Nanobody mutations at an acidic patch on a cupin domain

The surface this nanobody covers is a short acidic stretch of strand, with proline-containing loops on either side and part of a second strand alongside. It belongs to a cupin type-2 domain-containing protein from Actinomycetes.

Target sequence: MVRWEQYGLGATMPFQAMWYSVPPGDESPIDQHPELELSIVVAGTAHVLAGGTEIEVPHGNAFLLDSSEAHVVQNRSADEVLTVFSAYWYPEAAAAAAGALAQQAAGPALTVTAGHD

Starting nanobody: QVQLVESGGGLVQAGDSLRVSCAGSGFTFINYIMGWFRQAPGKEREFVASITGSGLTNYADSVRGRFTISRDNAESMMYLQMNSLKPEDTAVYYCAAKEYGIGGYDDPEAYKYWGQGTQVTVSS

Here is the predicted structure of the unmutated complex.
């Protein structure tokens, strides 16, 4: 896990972050956690199964997982490694930080692709 | 303790179909990638097919389009439907289980648990 440097914060970090890789034809275990998750596809293409739906998230795009939403991240490539960077935080921290930002983060959602175009 | 038990092997004619099964116990089935491998006399063990807990499949080129892997997570069962069988498919077929994220789906060394195998014989 690669930790972000925190300046001006107390002993408690506002979020956790990690890097993970999924080998070709593999997947993440079924995962579920109270934290909201923003994930960015650094290399390869992710297929995210959540809430009875699936989305394809290519390199350079992101997906958002709602609090406690069960999910699986598949790597359907036969030969490319999928690399993902993820940030996690609790809903109450998001709500406390900003009303307008918390409103944008609220509700169950699969990905809003964060491509710059 | 972990057990994988294959069944359904037998003798068939070229062009026939056969379904082999694998029953898993002693582990949380959905948390493992399940695979079929086979070994013919005098040959190395080779990858046949794999399936993840969520249903993502991979096949060796030699069986793609003829074989179908499936799993039933509620019953802890995995299946291999083998259609259009050829004499070259004659082998002992092994069920195997692999942890996520460790090694390749087609690498027998990546698989932690193995069954004892079931013989499939395809006569011409």
């Amino acid at each position: 896990m690669v930790r972000w440097e925190q300046y001006g914060l107390g002993a408690t970090m506002p979020f956790q972050a990690m890097w993970y890789s999924v080998p070709p034809g593999d997947e993440s275990p079924i995962d579920q956690h109270p934290e909201l998750e923003l994930s960015i596809v650094v290399a390869g293409t992710a297929h995210v199964l959540a809430g009875g739906t699936e989305i394809e998230v290519p390199h350079g795009n992101a997906f958002l997982l709602d609090s406690s939403e069960a999910h699986v991240v598949q790597n359907r490539s036969a030969d490319e490694v999928l690399t993902v960077f993820s940030a996690y935080w609790y809903p109450e921290a998001a709500a406390a930080a900003a009303g307008a930002l918390a409103q944008q983060a609220a509700g169950p959602a699969l990905t809003v692709t964060a491509g710059h175009d | 303790q972990v057990q994988l038990v294959e069944s359904g092997g037998g003798l068939v004619q070229a062009g026939d179909s056969l379904r082999v099964s694998c029953a898993g116990s002693g582990f949380t089935f959905i948390n493992y990638i399940m695979g079929w491998f086979r070994q013919a006399p005098g040959k190395e063990r080779e990858f046949v097919a794999s399936i993840t807990g969520s249903g993502l499949t991979n096949y060796a080129d030699s069986v793609r389009g003829r074989f179908t892997i499936s799993r039933d997570n509620a019953e802890s069962m995995m299946y291999l439907q083998m259609n259009s069988l050829k004499p070259e498919d004659t082998a002992v077929y092994y069920c195997a289980a692999k942890e996520y994220g460790i090694g390749g789906y087609d690498d027998p060394e990546a698989y932690k648990y193995w069954g004892q195998g079931t013989q499939v014989t395809v006569s011409s």

Numbering is sequential along each chain, with no antibody scheme. The structures and all effects on binding are computed predictions, and none has been measured.

At the start, the binder's CDR2 hydrogen bonds to target Glu27 and Gln74, while CDR3 reaches target Asp26 through a Lys98 salt bridge and the Gly101 backbone. Each trial modifies the best design so far, which I call the parent.

Trial 1. With p.Gly101Thr + p.Tyr105Ser in place, the binder is predicted to fall far short of the parent. In the parent, Gly101 makes its backbone bond to target Asp26, and the Tyr105 ring rests against target Pro24 and Gly25. The variant cannot be placed reliably. Crowding at 101 or loss of the ring could each be responsible.

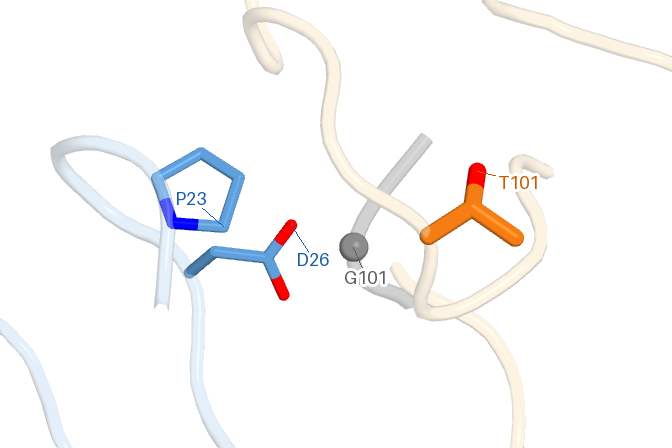
The p.Gly101Thr variant overlaid on the parent's pose near target Pro23 and Asp26, with the old side chain gray, the new one orange and target residues blue. The close-ups each come from a single predicted structure, whose polar contacts are dashed; the text follows the consensus of the predictions, so the two can differ.

Trial 2. Judged against the parent, p.Gly53Asn + p.Tyr105Gln confers diminished predicted binding. Asn53 keeps the backbone bond to target Glu27, and Gln105 trades the ring's packing for a hydrogen bond to the target's Gly25 backbone. Binder Ile30 and Ile33 also lose their contacts, so the new bond apparently does not repay the lost packing.

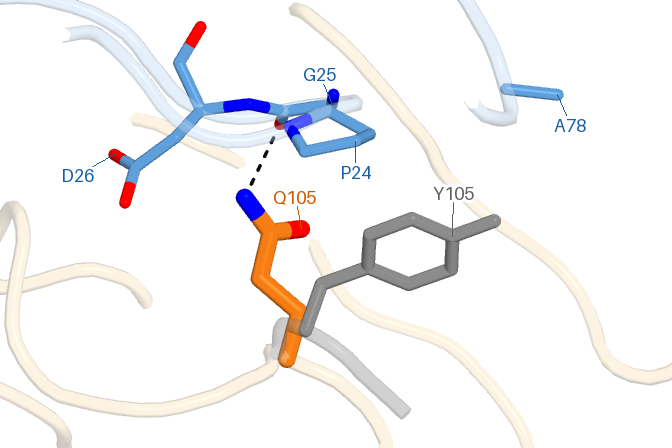
Mutation p.Tyr105Gln beside target Pro24, Gly25, Asp26 and Ala78.

Trial 3. Here's what p.Ile33Ala does to this binder: it raises predicted affinity. Ile33 in CDR1 lies against target Asp26, whereas alanine makes no lasting contact, and binder Tyr100 also loses its hydrogen bond to target Glu27. Lost contacts do not explain a gain, though removing a greasy group from beside a carboxylate may help. This becomes the parent.

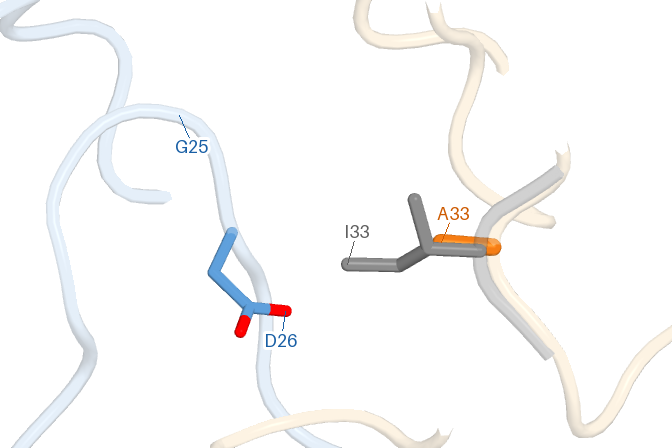
Mutation p.Ile33Ala near target Gly25 and Asp26.

Trial 4. After p.Ile30Leu + p.Leu56Val, the binder is expected to hold the target much more loosely than the parent does. Binder Ile30 had touched the target's own Ile30, and Leu56 had covered target Gly25, Gln74 and Arg76. Both swaps are conservative, yet no dependable pose emerges, and this trial cannot separate them.

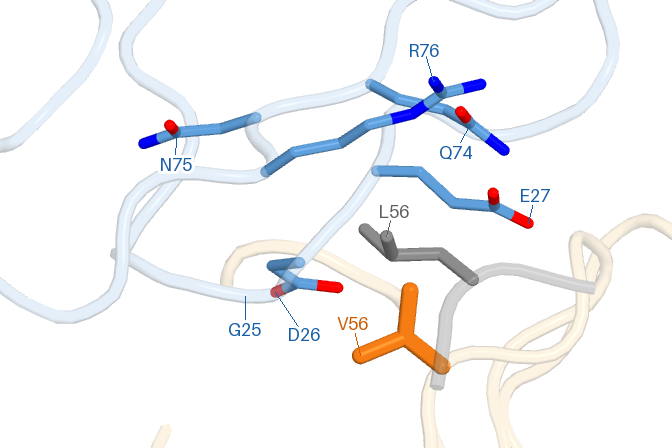
Mutation p.Leu56Val among target Gly25, Gln74 and Arg76.

Trial 5. Per the model, p.Tyr100Trp + p.Tyr105Asn probably impairs recognition of the target severely. The larger ring at 100 keeps target Pro29 but leaves Glu27 for Tyr20 and Ser28. Asn105 replaces packing on Pro24 and Gly25 with a bond to the Gly25 backbone, while binder Asn58 loses its own bond there. As in trial 2, a small polar group looks like a poor substitute for Tyr105, though neither trial isolates it.

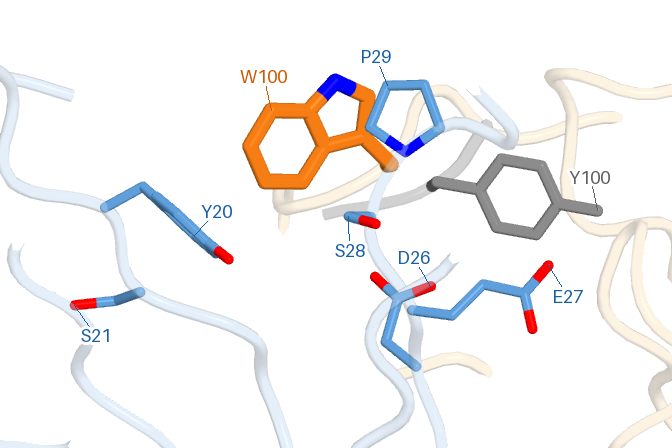
Mutation p.Tyr100Trp with target Tyr20, Glu27, Ser28 and Pro29.

Trial 6. With p.Leu56Ile + p.Gly101Tyr in place, the modelled binder underperforms the parent by a wide margin. Its position is too uncertain to tell what becomes of the packing at 56 or the bond from 101 to target Asp26. A ring may not fit where glycine brings the backbone so close, but Ile56 could contribute too.

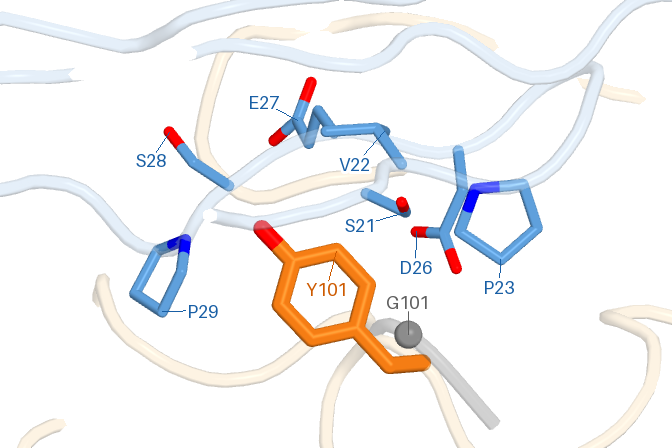
Mutation p.Gly101Tyr near target Ser21, Val22, Pro23, Asp26 and Glu27.

Trial 7. Relative to the parent, p.Gly101His + p.Ile102Tyr greatly diminishes predicted binding. His101 keeps the backbone bond to target Asp26, touches Val22 and bonds to the backbones of Ser21 and Glu27. Tyr102 only grazes Asp26, as isoleucine did, and binder Tyr100 regains its bond to Glu27. These added contacts do not account for the result, and the cost may be strain in CDR3.

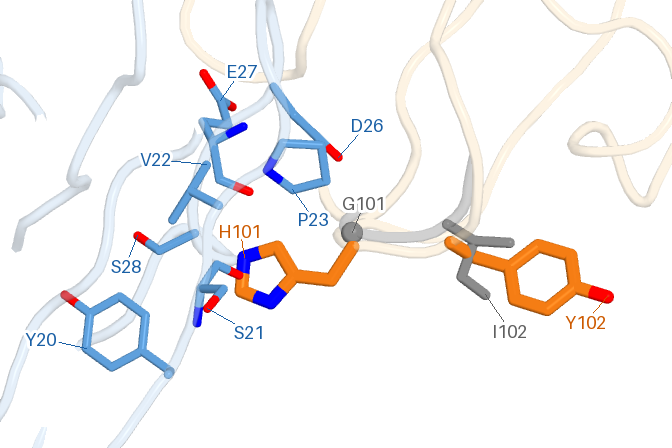
Mutations p.Gly101His + p.Ile102Tyr near target Ser21, Val22, Asp26 and Glu27.

Trial 8. The effect of p.Leu56Val + p.Tyr100Asn is to raise predicted affinity. Val56 covers the same target residues as leucine, and Asn100 stays against Glu27 while releasing Pro29. Binder Thr52 and Asn58 gain packing against target Asp26 and Gly25 respectively, and Gly101 gains a backbone-to-backbone bond with Glu27. The smaller side chains may let the loops sit closer, and both are carried forward. Since valine is tolerated here, Leu30 becomes the likelier problem in trial 4.

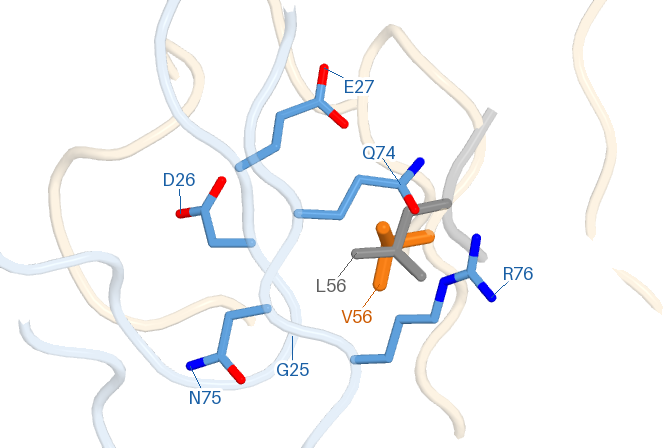
Mutation p.Leu56Val with target Gly25, Asp26, Gln74 and Arg76.

Trial 9. After p.Val56Leu + p.Thr57Ala, the binder is predicted to grip more loosely than the parent. Restoring leucine adds a contact with target Asp26, and neither residue at 57 touches the target consistently. Valine may simply fit better, or Thr57 may help shape CDR2.

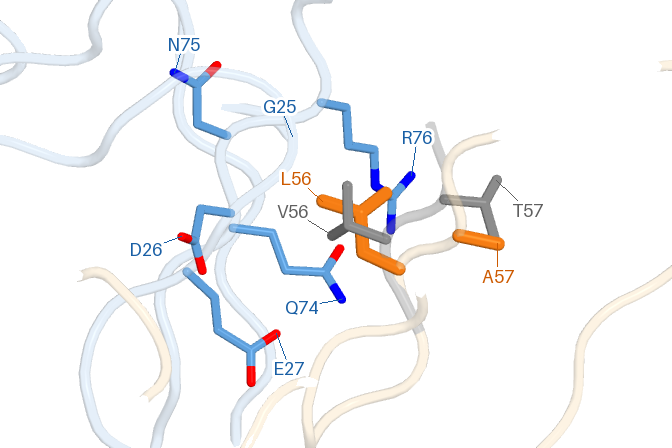
Mutations p.Val56Leu + p.Thr57Ala near target Gly25, Asp26, Gln74 and Arg76.

Trial 10. According to the model, p.Thr52Ile + p.Asn58Gly probably does major harm to recognition. Thr52 had hydrogen bonded to target Glu27, and Asn58 to the target's Gly25 backbone. Neither replacement has a side chain able to do that, which may be why the variant finds no settled position.

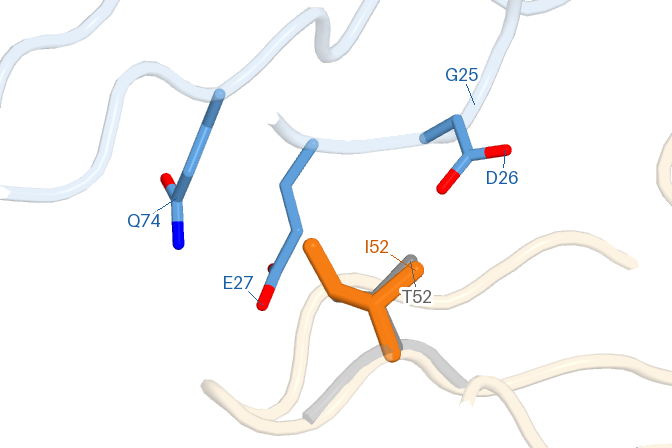
The p.Thr52Ile variant overlaid on the parent's pose beside target Gly25, Asp26, Glu27 and Gln74.

Trial 11. With p.Ser54Tyr + p.Lys98Ser in place, the binder appears to lag far behind the parent in predicted binding. The small Ser54 had bonded to target Glu27 and Gln74, and Lys98 had paired with Asp26. No trustworthy pose results, plausibly because of the added bulk, the missing charge or both.

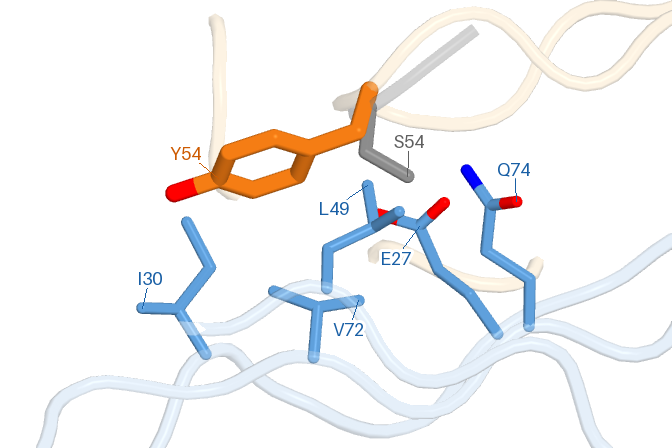
The p.Ser54Tyr variant overlaid on the parent's pose near target Glu27, Leu49, Val72 and Gln74.

Trial 12. Judged against the parent, p.Ser54Thr + p.Ile102Ser confers improved predicted binding. Thr54 keeps serine's bonds, adds a backbone bond to target Gln74, and nestles against Glu27, Leu49 and Val72. Ser102 just brushes target Pro23 and Asp26. Binder Gly103 gains a backbone bond to Asp26, while Asn58 loses its packing against Gly25. Threonine's extra methyl is an attractive explanation, but a change in CDR3 could matter as well. Both mutations join the parent.

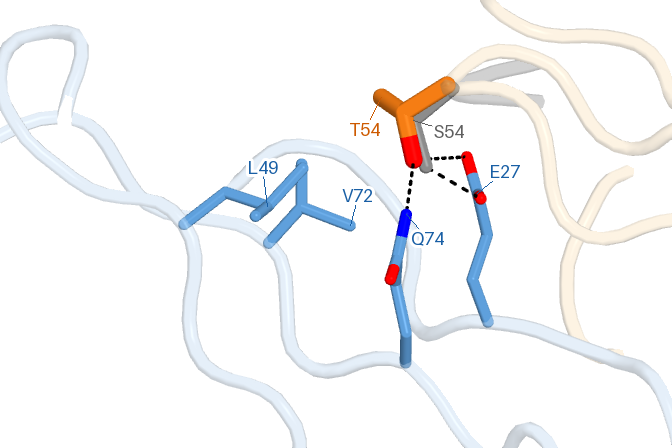
Mutation p.Ser54Thr with target Glu27, Leu49, Val72 and Gln74.

Trial 13. Here's what p.Thr54His + p.Lys98Asp does: it sharply lowers predicted affinity. Histidine puts a ring where Thr54 fits snugly, and aspartate puts a negative charge where lysine paired with target Asp26. The model cannot dock the variant convincingly, so crowding and repulsion are both only inferences.

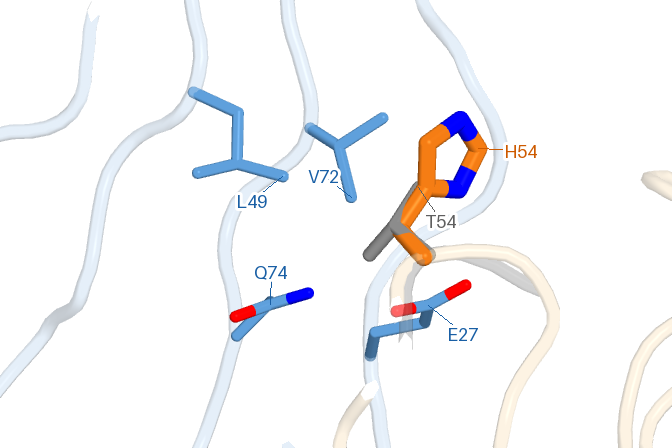
Mutation p.Thr54His near target Glu27, Leu49, Val72 and Gln74.

Trial 14. After p.Gly53Asn, the binder is expected to hold on far more weakly than the parent. Gly53 had bonded to target Glu27 through its backbone, and the variant has no well-defined pose. This mutation stands alone, so the loss belongs to position 53. Asn53 kept that bond in trial 2, which suggests that the extent of the disruption depends on the surrounding residues.

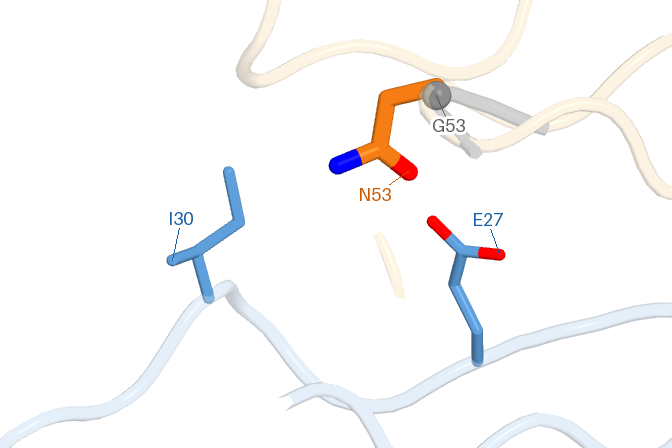
Mutation p.Gly53Asn beside target Glu27 and Ile30.

Trial 15. Per the model, p.Gly53Ile + p.Tyr105Lys probably weakens recognition drastically. By now Tyr105 lies against target Pro24, Gly25 and Ala78 and bonds to the Ala78 backbone. The variant gives up that ring and adds a branched side chain at 53, next to target Glu27. Its placement is uncertain, and either change could be the cause.

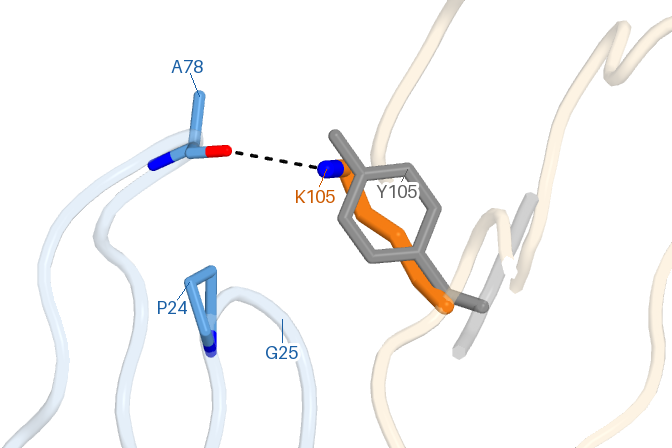
Mutation p.Tyr105Lys near target Pro24, Gly25 and Ala78.

Trial 16. With p.Gly53Arg in place, the binder is predicted to do much worse than the parent. Arginine keeps the backbone bond, forms a salt bridge with target Glu27 and bonds to the Ser28 backbone. Meanwhile binder Ile30 and Asn100 lose their packing, and Gly101 loses its bond to target Asp26. Even a complementary side chain at 53 seems to push the other loops out of place.

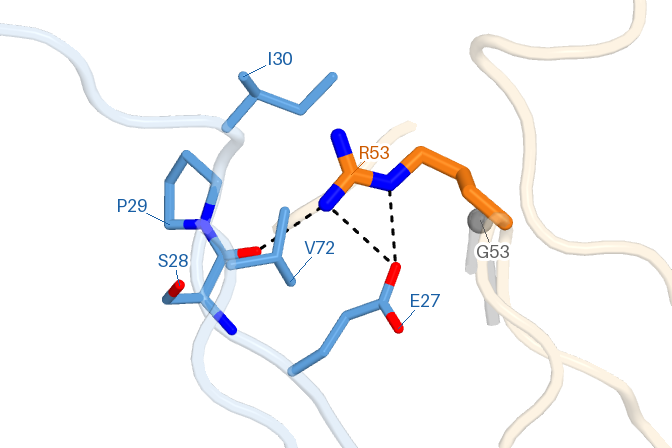
Mutation p.Gly53Arg with target Glu27, Ser28, Pro29 and Ile30.

Trial 17. Compared with the parent, p.Thr52His + p.Val56Arg greatly reduces predicted binding. Histidine replaces the hydroxyl that bonded to target Glu27, and arginine brings length and positive charge to where valine touched target Arg76. Crowding or repulsion is plausible, but there is no reliable pose to check.

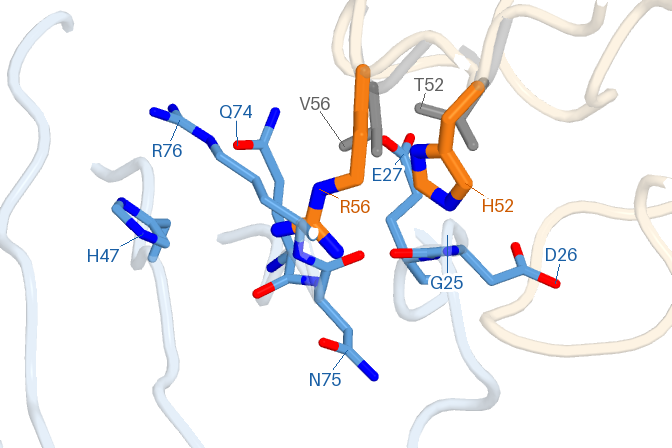
The p.Thr52His + p.Val56Arg variant overlaid on the parent's pose near target Gly25, Glu27, Gln74 and Arg76.

The best design overall comes from trial 12 and carries p.Ile33Ala + p.Ser54Thr + p.Leu56Val + p.Tyr100Asn + p.Ile102Ser. It is predicted to bind far better than the starting nanobody, with a confidently modelled interface.

Final nanobody: QVQLVESGGGLVQAGDSLRVSCAGSGFTFINYAMGWFRQAPGKEREFVASITGTGVTNYADSVRGRFTISRDNAESMMYLQMNSLKPEDTAVYYCAAKENGSGGYDDPEAYKYWGQGTQVTVSS

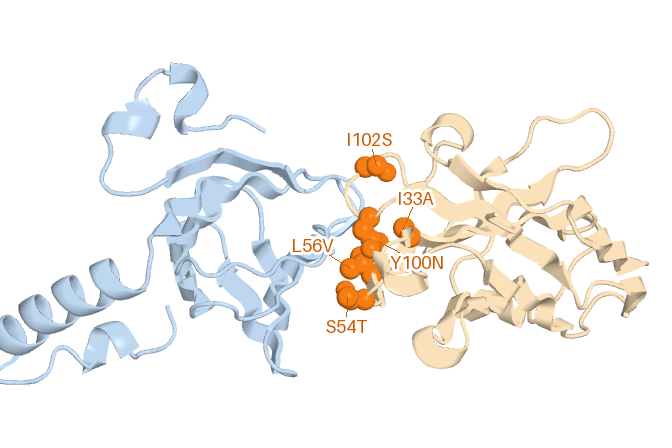
The whole final complex, with the target pale blue, the binder pale orange and side chains that differ from the start as orange spheres.

For this target, the predictions favor a binder that brings its backbone and small polar groups close to Asp26 and Glu27. That means glycine at binder positions 53 and 101, with Gly103 adding a backbone bond, Thr52 bonding to Glu27, and Lys98 pairing with Asp26. Threonine suits 54, where it can hydrogen bond and also reach target Leu49 and Val72. Around this core, the favored design has compact Val56 against target Gln74 and Arg76, Asn58 at the Gly25 backbone, the Tyr105 ring over Pro24 and Ala78, and Ile30 against the target's Ile30. Smaller residues are favored at 33, 100 and 102.

The predictions argue against side chains at 53 or 101, rings at 52 or 54, and giving up Lys98 or Tyr105. Only positions 33 and 53 are tested alone, so the rest is inferred from paired mutations. On this surface, an added contact or even a salt bridge can accompany much weaker predicted binding, so check what it displaces.